The starting design is a nanobody (VHH) of 118 residues, and modelling finds no reliable way to seat it on its target, a bacterial ferredoxin. All structures and binding effects here are computed, and none has been checked by experiment.

Target sequence: MATHFVTLITPEGETRLECSEDLSILDTASAHGLALPAVCRGGACSACVAKQVAGEAPDQSEQSYLSDEEVEAGYVLLCVAYARGECSFETHKTAEYLEQLAAKEV

Starting nanobody: QVQLVESGGGLVQAGGSLRLSCAASGSTSDINLMGWYRQAPGKQRDFLAVIFSGGMTMYADSVKGRFTISRDNAKNTAYLQMNSLKVEDTAVYYCAAIESDGGPSLYWGQGTQVTVSS

The predicted pose of the binder on its target:
Amino acid sequence: MATHFVTLITPEGETRLECSEDLSILDTASAHGLALPAVCRGGACSACVAKQVAGEAPDQSEQSYLSDEEVEAGYVLLCVAYARGECSFETHKTAEYLEQLAAKEV
Amino acid sequence: QVQLVESGGGLVQAGGSLRLSCAASGSTSDINLMGWYRQAPGKQRDFLAVIFSGGMTMYADSVKGRFTISRDNAKNTAYLQMNSLKVEDTAVYYCAAIESDGGPSLYWGQGTQVTVSS
């Protein structure tokens, strides 16, 4: 079972987790007692959105909420994101995501 | 189609409180989240608070501890309780709703003016 180190930068601090490729980053965090925001858990909302700041892009092929531009900018839905290499994310980014979404509405 | 109607804005003295309401009508069964933004003259529309259908909330740091968002799912209505108001809270306040189907589509209300006087 392949695993990768994932660093999560939360408002409370930085946490480094060893994540299996078979378990979402959100579920891995929950298993280690780190509560991250989630509602739909199916990649269809912004509750679990994070922004990648380093490392390998995760597999989030199941997500259906973020635009291609938003994914390219580094937005990730942790509930359906699976690590494929060492990577780091800033979590709790729903507010930032919604602000950038509102700014596009001219 | 979702239509949003804000109410509850007005003039209030600094330190006071207001409660805003946002009633959603139309195709509301799939609204994933409802939220509040505000826009002061010459500024971008700023995020304040969001509440998801499951009850989870998130707040902008500038209003955390002073503002409380709540939701009545039976009425498809979101509320923003604003306490300890400051002059810098003066803005037009907008309700937003996002349907859960087909990705993010923001629906906006008409806005309600909140003016905080010293």

Numbering runs sequentially along each chain, not by an antibody scheme. Residues belong to the nanobody unless marked as the target's. Each trial is compared with the reference, the best design up to that point.

## Trial 1

Q: Phe52 in CDR2 and Gly103 in CDR3 have no defined contacts in the unsettled starting model. What does Phe52→Ile/Gly103→Arg do?

A: Predicted affinity is lower, and the start remains the reference. The variant has no dependable placement either, so contacts cannot explain the drop.

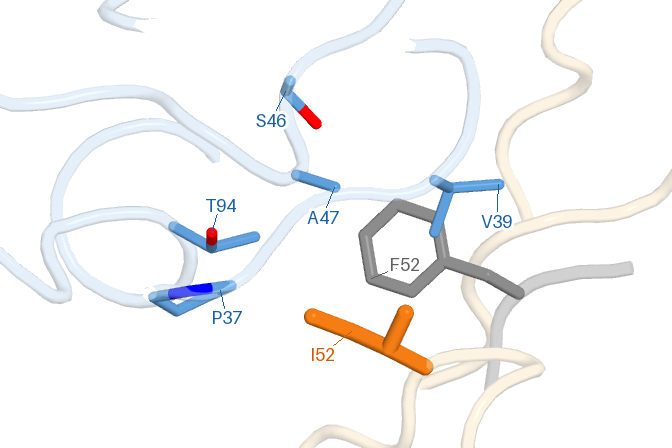
Phe52→Ile near target Val39, Ala47 and Thr94, with the old side chain gray, the new one orange and target residues blue. Only one of the repeated predictions is pictured each time, with dashes for its possible hydrogen bonds; the text follows the consensus of the predictions, so the two can differ.

## Trial 2

Q: Like Gly103, Leu106 in CDR3 has no established partner. How does Gly103→Ala/Leu106→Asn compare?

A: The pair is expected to reduce affinity and is dropped. The binding position stays uncertain, leaving no structural explanation.

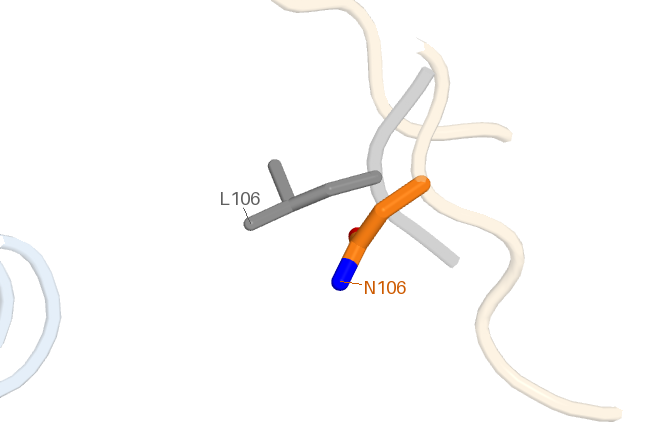
Leu106→Asn, with the old binder laid onto the new pose and no target residue close enough to draw.

## Trial 3

Q: Two CDR2 methionines also lack assignable contacts. What follows from Met56→Phe/Met58→Thr?

A: Predicted affinity is higher, and this becomes the reference. The nanobody now settles into a definite position, with Phe56 against target Pro37, Val39 and Ala47, and Thr58 against target Thr94. A rigid ring on a nonpolar patch plausibly anchors the loop better than a flexible methionine, though either substitution could be responsible.

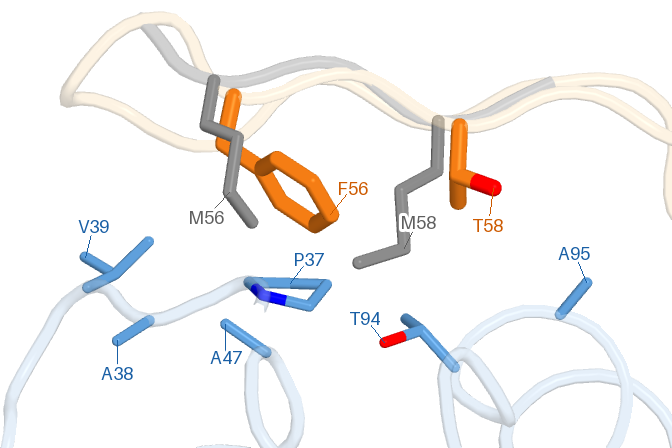
Met56→Phe/Met58→Thr beside target Pro37, Val39, Ala47 and Thr94.

## Trial 4

Q: In CDR3, Ile98 grazes target Tyr65, Leu98 and Leu101, while Pro104 rests on target Tyr65 and Leu101. What is the effect of Ile98→Leu/Pro104→Gly?

A: Predicted affinity is much lower, so the reference stands. The model no longer places the nanobody reliably. Glycine removes a packing surface and loosens the backbone, while leucine's different branching may also disturb the loop.

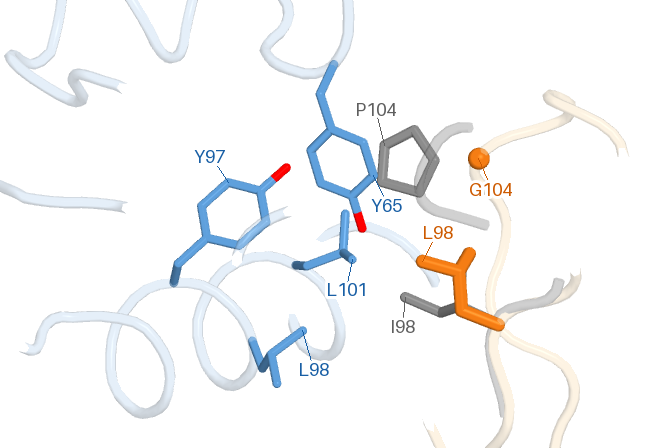
Ile98→Leu/Pro104→Gly, laid onto the earlier design's pose, near target Tyr65, Leu98 and Leu101.

## Trial 5

Q: Phe52 lies against target Val39, Cys45, Ala47 and Thr94, Pro104 against target Tyr65 and Leu101, and Ser105 just reaches target Glu105. What about Phe52→Met/Pro104→Arg/Ser105→Glu?

A: These are expected to reduce affinity sharply, and none is kept. The binding position becomes uncertain. Losing the ring, putting a charge on nonpolar packing and bringing two glutamates together could each contribute.

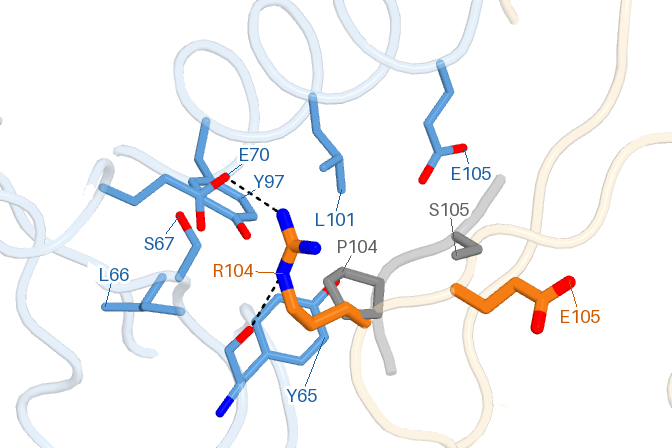
Pro104→Arg/Ser105→Glu near target Tyr65, Leu101 and Glu105.

## Trial 6

Q: Asn32 in CDR1 lightly touches target Cys45, and Gly103 brushes target Tyr65. How does Asn32→Glu/Gly103→Pro fare?

A: It is expected to enhance affinity and becomes the reference. Glu32 packs against target Cys45 and hydrogen-bonds to target Tyr65, while Pro103 skims target Ser64 and Tyr65. Glutamate's extra reach probably allows the bond, and proline may stiffen CDR3, but their shares cannot be separated.

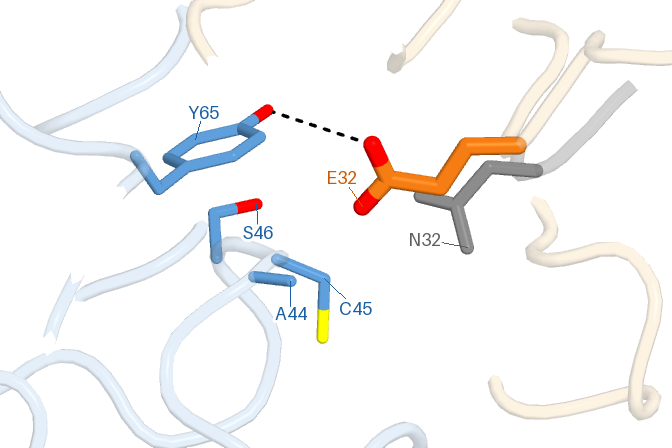
Asn32→Glu beside target Cys45 and Tyr65.

## Trial 7

Q: Glu32 links target Cys45 and Tyr65, and Phe52 covers target Val39, Cys45, Ala47 and Thr94. What happens with Glu32→Tyr/Phe52→Val?

A: Predicted affinity falls steeply, and the reference is unchanged. No reliable placement survives. Valine is probably too short to fill the ring's space, and tyrosine may be unable to reproduce glutamate's hydrogen bond.

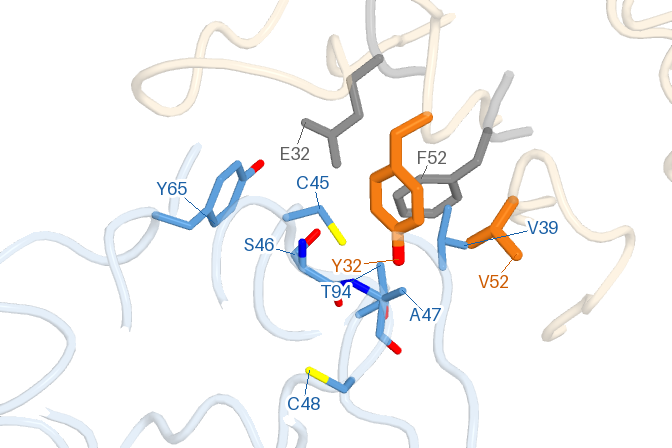
Glu32→Tyr/Phe52→Val among target Val39, Cys45, Ala47 and Tyr65.

## Trial 8

Q: Leu33 in CDR1 leans on target Leu98, and Pro103 grazes target Ser64 and Tyr65. Which way does Leu33→Ser/Pro103→Val move the prediction?

A: Predicted affinity is higher, and both substitutions enter the reference. Ser33 has no lasting target contact and Val103 only brushes target Ser64, but Ser100 gains a hydrogen bond to the backbone of target Ala44. The benefit may be indirect, with a smaller residue at 33 letting CDR3 settle differently.

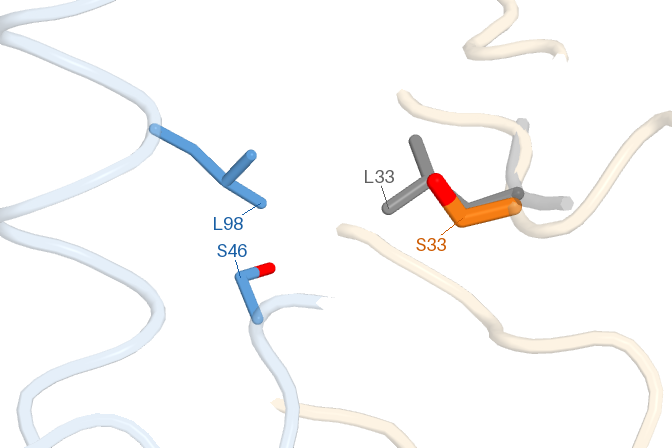
Leu33→Ser near target Ser46 and Leu98.

## Trial 9

Q: Ser100 bonds to the backbone of target Ala44, and Pro104 sits on target Tyr65. What does Ser100→Arg/Pro104→Ala do?

A: Predicted affinity is about the same, so the reference stays. Arg100 loses the bond and only grazes target Ala44. Ala104 packs against target Tyr65 and Leu101 and forms a backbone-to-backbone hydrogen bond with that tyrosine, using an amide hydrogen that proline lacks. Ile98 now presses on target Tyr65, while Val103 bonds to target Ser64 through their backbones and meets target Ser67. Gains and losses seem to cancel.

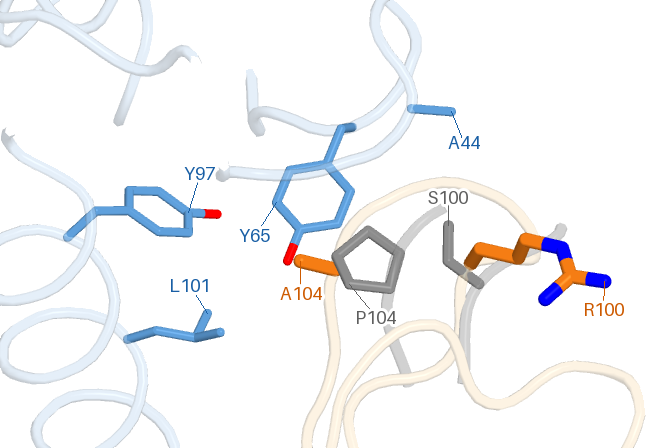
Ser100→Arg/Pro104→Ala near target Ala44, Tyr65 and Leu101.

## Trial 10

Q: Glu32 contacts target Cys45 and Tyr65, hydrogen-bonding to the latter, while Leu106 lies on target Ala102 and Glu105. How does Glu32→Leu/Leu106→Phe compare?

A: It is expected to reduce affinity greatly and is set aside. Leu32 keeps only target Cys45, and Phe106 shifts to target Leu101. Tyr37 loses its bond to the backbone of target Leu98, Phe56 leaves target Val39, and Trp108 leaves target Ala102. Such scattered losses suggest that a missing polar anchor, a bulkier ring or both displace the nanobody.

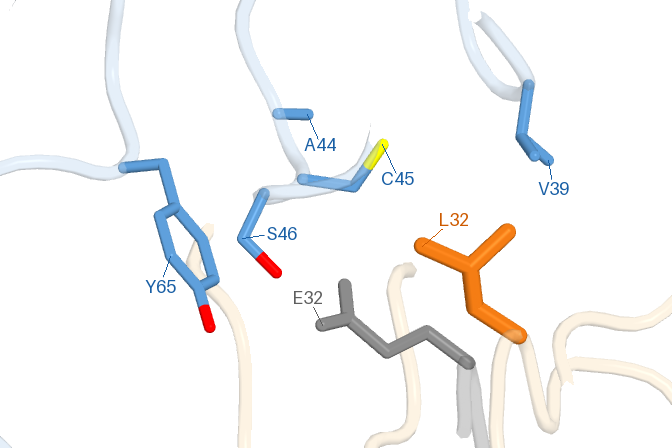
Glu32→Leu near target Cys45 and Tyr65.

## Trial 11

Q: Ser100 bonds to the backbone of target Ala44, and Gly102 uses its own backbone to bond to target Ser64. What comes of Ser100→Pro/Gly102→Asn?

A: Predicted affinity is lower, and neither is retained. Asn102 has a backbone bond with target Ser64 and Leu106 gains target Leu101, but Pro100 merely brushes target Ala44. Proline cannot donate a hydrogen bond, which may account for some of the cost.

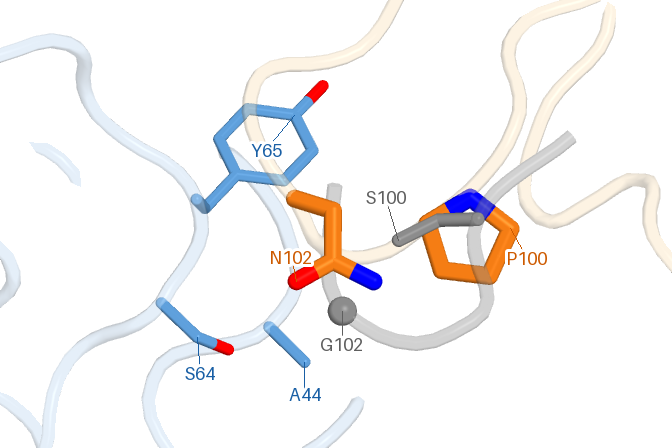
Ser100→Pro/Gly102→Asn near target Ala44, Ser64 and Tyr65, with the old binder laid onto the new pose.

## Trial 12

Q: Val50 in CDR2 meets target Leu98, and Leu106 meets target Ala102 and Glu105, all helical residues. What is predicted for Val50→Ile/Leu106→Pro?

A: The pair is expected to reduce affinity, leaving the reference in place. Ile50 holds its contact, but Pro106 only skims target Glu105. The bonds from Tyr37 to target Leu98 and Ser100 to target Ala44 vanish, as does Trp108's packing on target Ala102. Proline may pull CDR3 off the helix, although the larger isoleucine could also shift the fit.

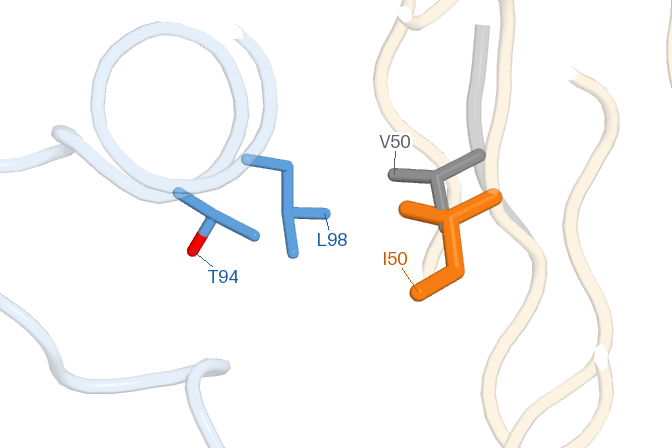
Val50→Ile beside target Thr94 and Leu98.

## Trial 13

Q: Phe52 covers its patch around target Val39, Gly102 bonds to target Ser64, and Pro104 rests on target Tyr65. How does Phe52→Asn/Gly102→Glu/Pro104→His fare?

A: Predicted affinity is far lower, and the variant is discarded. Its position on the target is unresolved. Asparagine is a small, polar substitute for a packed ring, and the larger CDR3 side chains may add crowding.

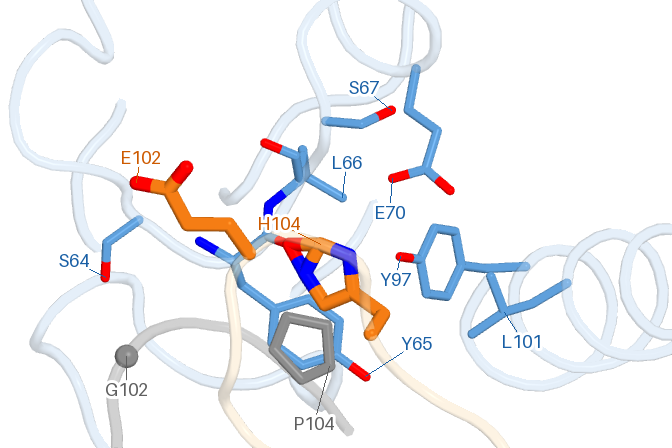
Gly102→Glu/Pro104→His near target Ser64, Tyr65 and Glu70.

## Trial 14

Q: With Ser100 bonded to target Ala44 and Pro104 against target Tyr65, what does Ser100→Glu/Pro104→Thr change?

A: Predicted affinity drops, and the reference holds. Glu100 and Thr104 pack against the same partners, but the hydrogen bond is gone. Serine's hydroxyl can donate to a backbone carbonyl and a charged glutamate cannot, which may explain part of the decline.

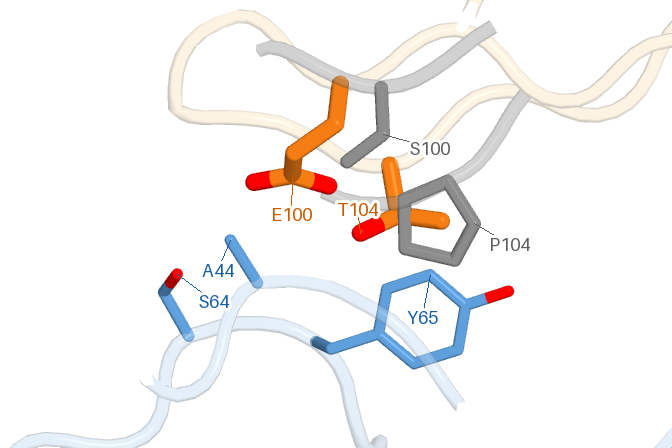
Ser100→Glu/Pro104→Thr beside target Ala44, Ser64 and Tyr65.

## Trial 15

Q: Phe52 and Thr58 share target Thr94 as a partner, and Leu106 lies on target Ala102 and Glu105. What follows from Phe52→Val/Thr58→Tyr/Leu106→Asn?

A: The set is expected to reduce affinity severely and is not adopted. The model cannot settle on a placement. Positions 52 and 106 both lose nonpolar surface, and tyrosine may be too large at 58.

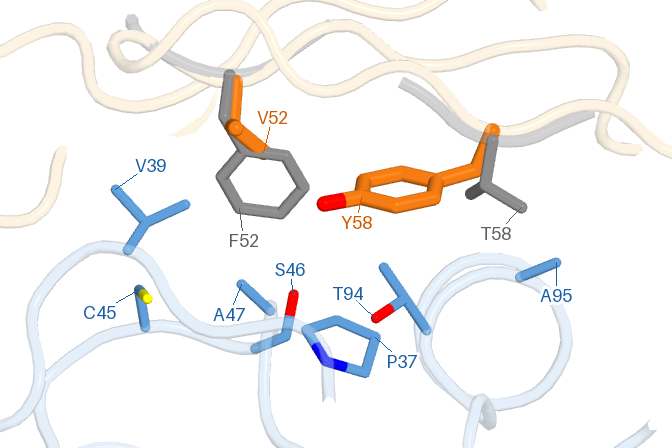
Phe52→Val/Thr58→Tyr, laid onto the earlier design's pose, near target Val39, Ala47 and Thr94.

## Trial 16

Q: Tyr59 in CDR2 and Ser105 make no consistent target contact, and Val103 brushes target Ser64. What is the effect of Tyr59→Phe/Val103→Pro/Ser105→Tyr?

A: Predicted affinity is higher, making this the reference. Phe59 just reaches target Ala95, Pro103 grazes target Ser64 and Tyr65, and Tyr105 has no steady partner. These light contacts explain little, though proline may help hold the loop's shape.

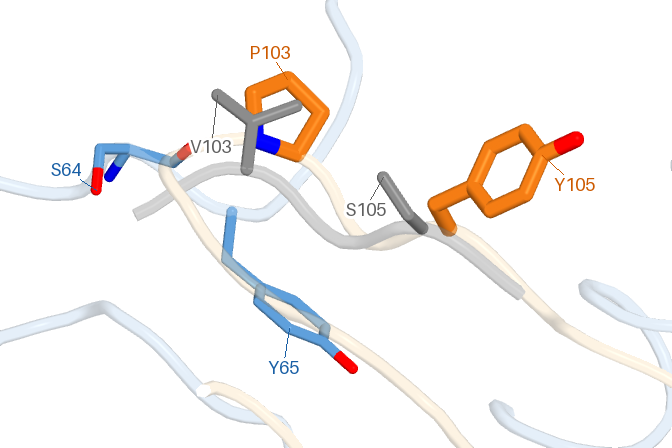
Val103→Pro/Ser105→Tyr near target Ser64 and Tyr65.

## Trial 17

Q: Thr58 meets target Thr94, Gly102 skims target Ser64 and Tyr65, and Leu106 spans target Leu101, Ala102 and Glu105. How does Thr58→His/Gly102→Arg/Leu106→Asn compare?

A: Predicted affinity is much lower, so all are dropped. The nanobody loses its defined position. Added bulk at 58 and 102 and a polar group on the helix at 106 are all plausible causes.

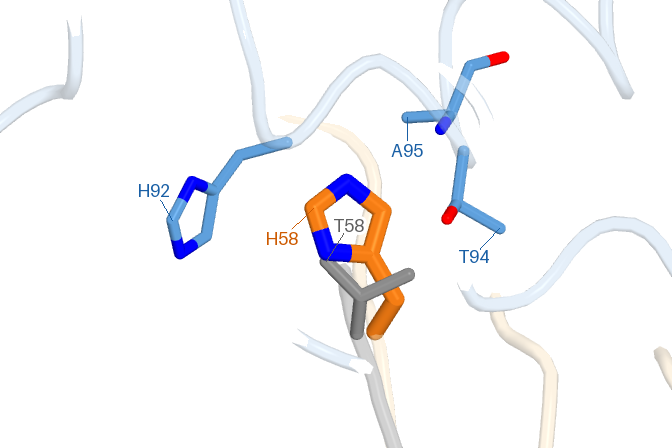
Thr58→His near target His92, Thr94 and Ala95.

## Trial 18

Q: Ser100 bonds to target Ala44 and packs against target Tyr65, while Gly102 lightly touches target Ser64 and Tyr65. What about Ser100→Glu/Gly102→Asn?

A: This is expected to reduce affinity and is not carried forward. Asn102 packs against target Ser64 and bonds to its backbone, but Glu100 keeps only packing on target Ala44. The new bond apparently fails to repay what is lost with serine and with glycine's flexibility.

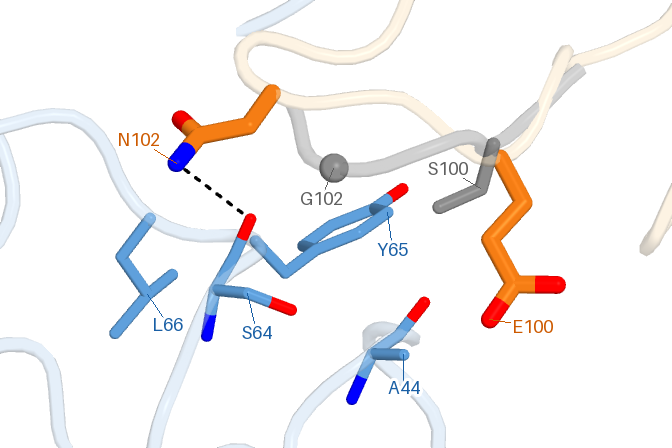
Ser100→Glu/Gly102→Asn near target Ala44, Ser64 and Tyr65.

## Trial 19

Q: Ile98 grazes target Tyr65, Leu98 and Leu101, and Pro104 rests on target Tyr65 and Leu101. What does Ile98→Val/Pro104→Phe do?

A: Predicted affinity is far lower, and the reference stands. Val98 and Phe104 each touch only target Tyr65, and Leu106 loses target Ala102. The shorter valine and bulkier ring together seem to ease CDR3 away from the helix.

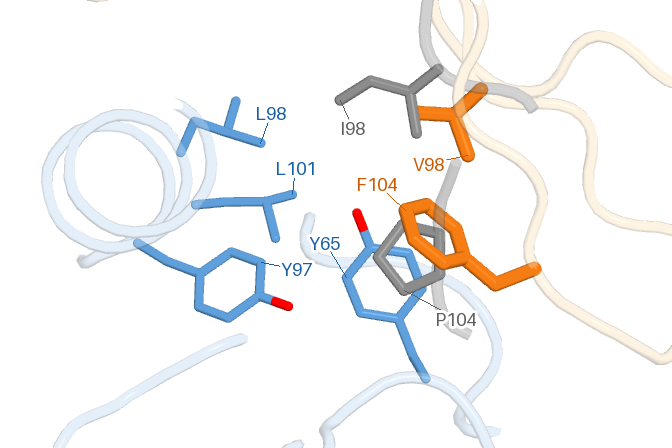
Ile98→Val/Pro104→Phe among target Tyr65, Leu98 and Leu101.

## What the predictions favor

The best design comes from trial 16. It has a confidently modelled interface and much higher predicted affinity than the start, from which it differs by Asn32→Glu/Leu33→Ser/Met56→Phe/Met58→Thr/Tyr59→Phe/Gly103→Pro/Ser105→Tyr.

Final nanobody: QVQLVESGGGLVQAGGSLRLSCAASGSTSDIESMGWYRQAPGKQRDFLAVIFSGGFTTFADSVKGRFTISRDNAKNTAYLQMNSLKVEDTAVYYCAAIESDGPPYLYWGQGTQVTVSS

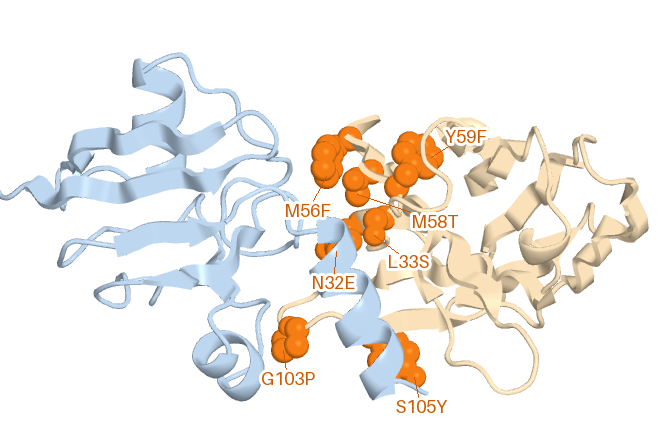
The whole final complex, with the target pale blue, the binder pale orange and side chains that differ from the start as orange spheres.

Every trial combines substitutions, so preferences at single positions are inferences. The predictions favor aromatic rings at 52 and 56 over the patch around target Val39 and Ala47, with compact Thr58 beside target Thr94.

The target's helical stretch from Ala95 to Glu105 suits nonpolar packing by Val50, Leu106 and framework residues Phe47 and Trp108, with Tyr37 bonding to the backbone of target Leu98. Framework Asp46 lies near target Glu99, a possible repulsion left untested.

The target's loops favor well-placed hydrogen bonds, from Glu32 to target Tyr65 and from Ser100 to the backbone of target Ala44. Position 104 suits proline, or perhaps alanine, against target Tyr65 and Leu101, and a small residue at 33 may give CDR3 room.

The predictions argue against giving up Phe52, Glu32, Ile98 or Leu106, adding bulk at 58, 102 or 104, placing glycine at 104, or losing the Ser100 bond without compensation.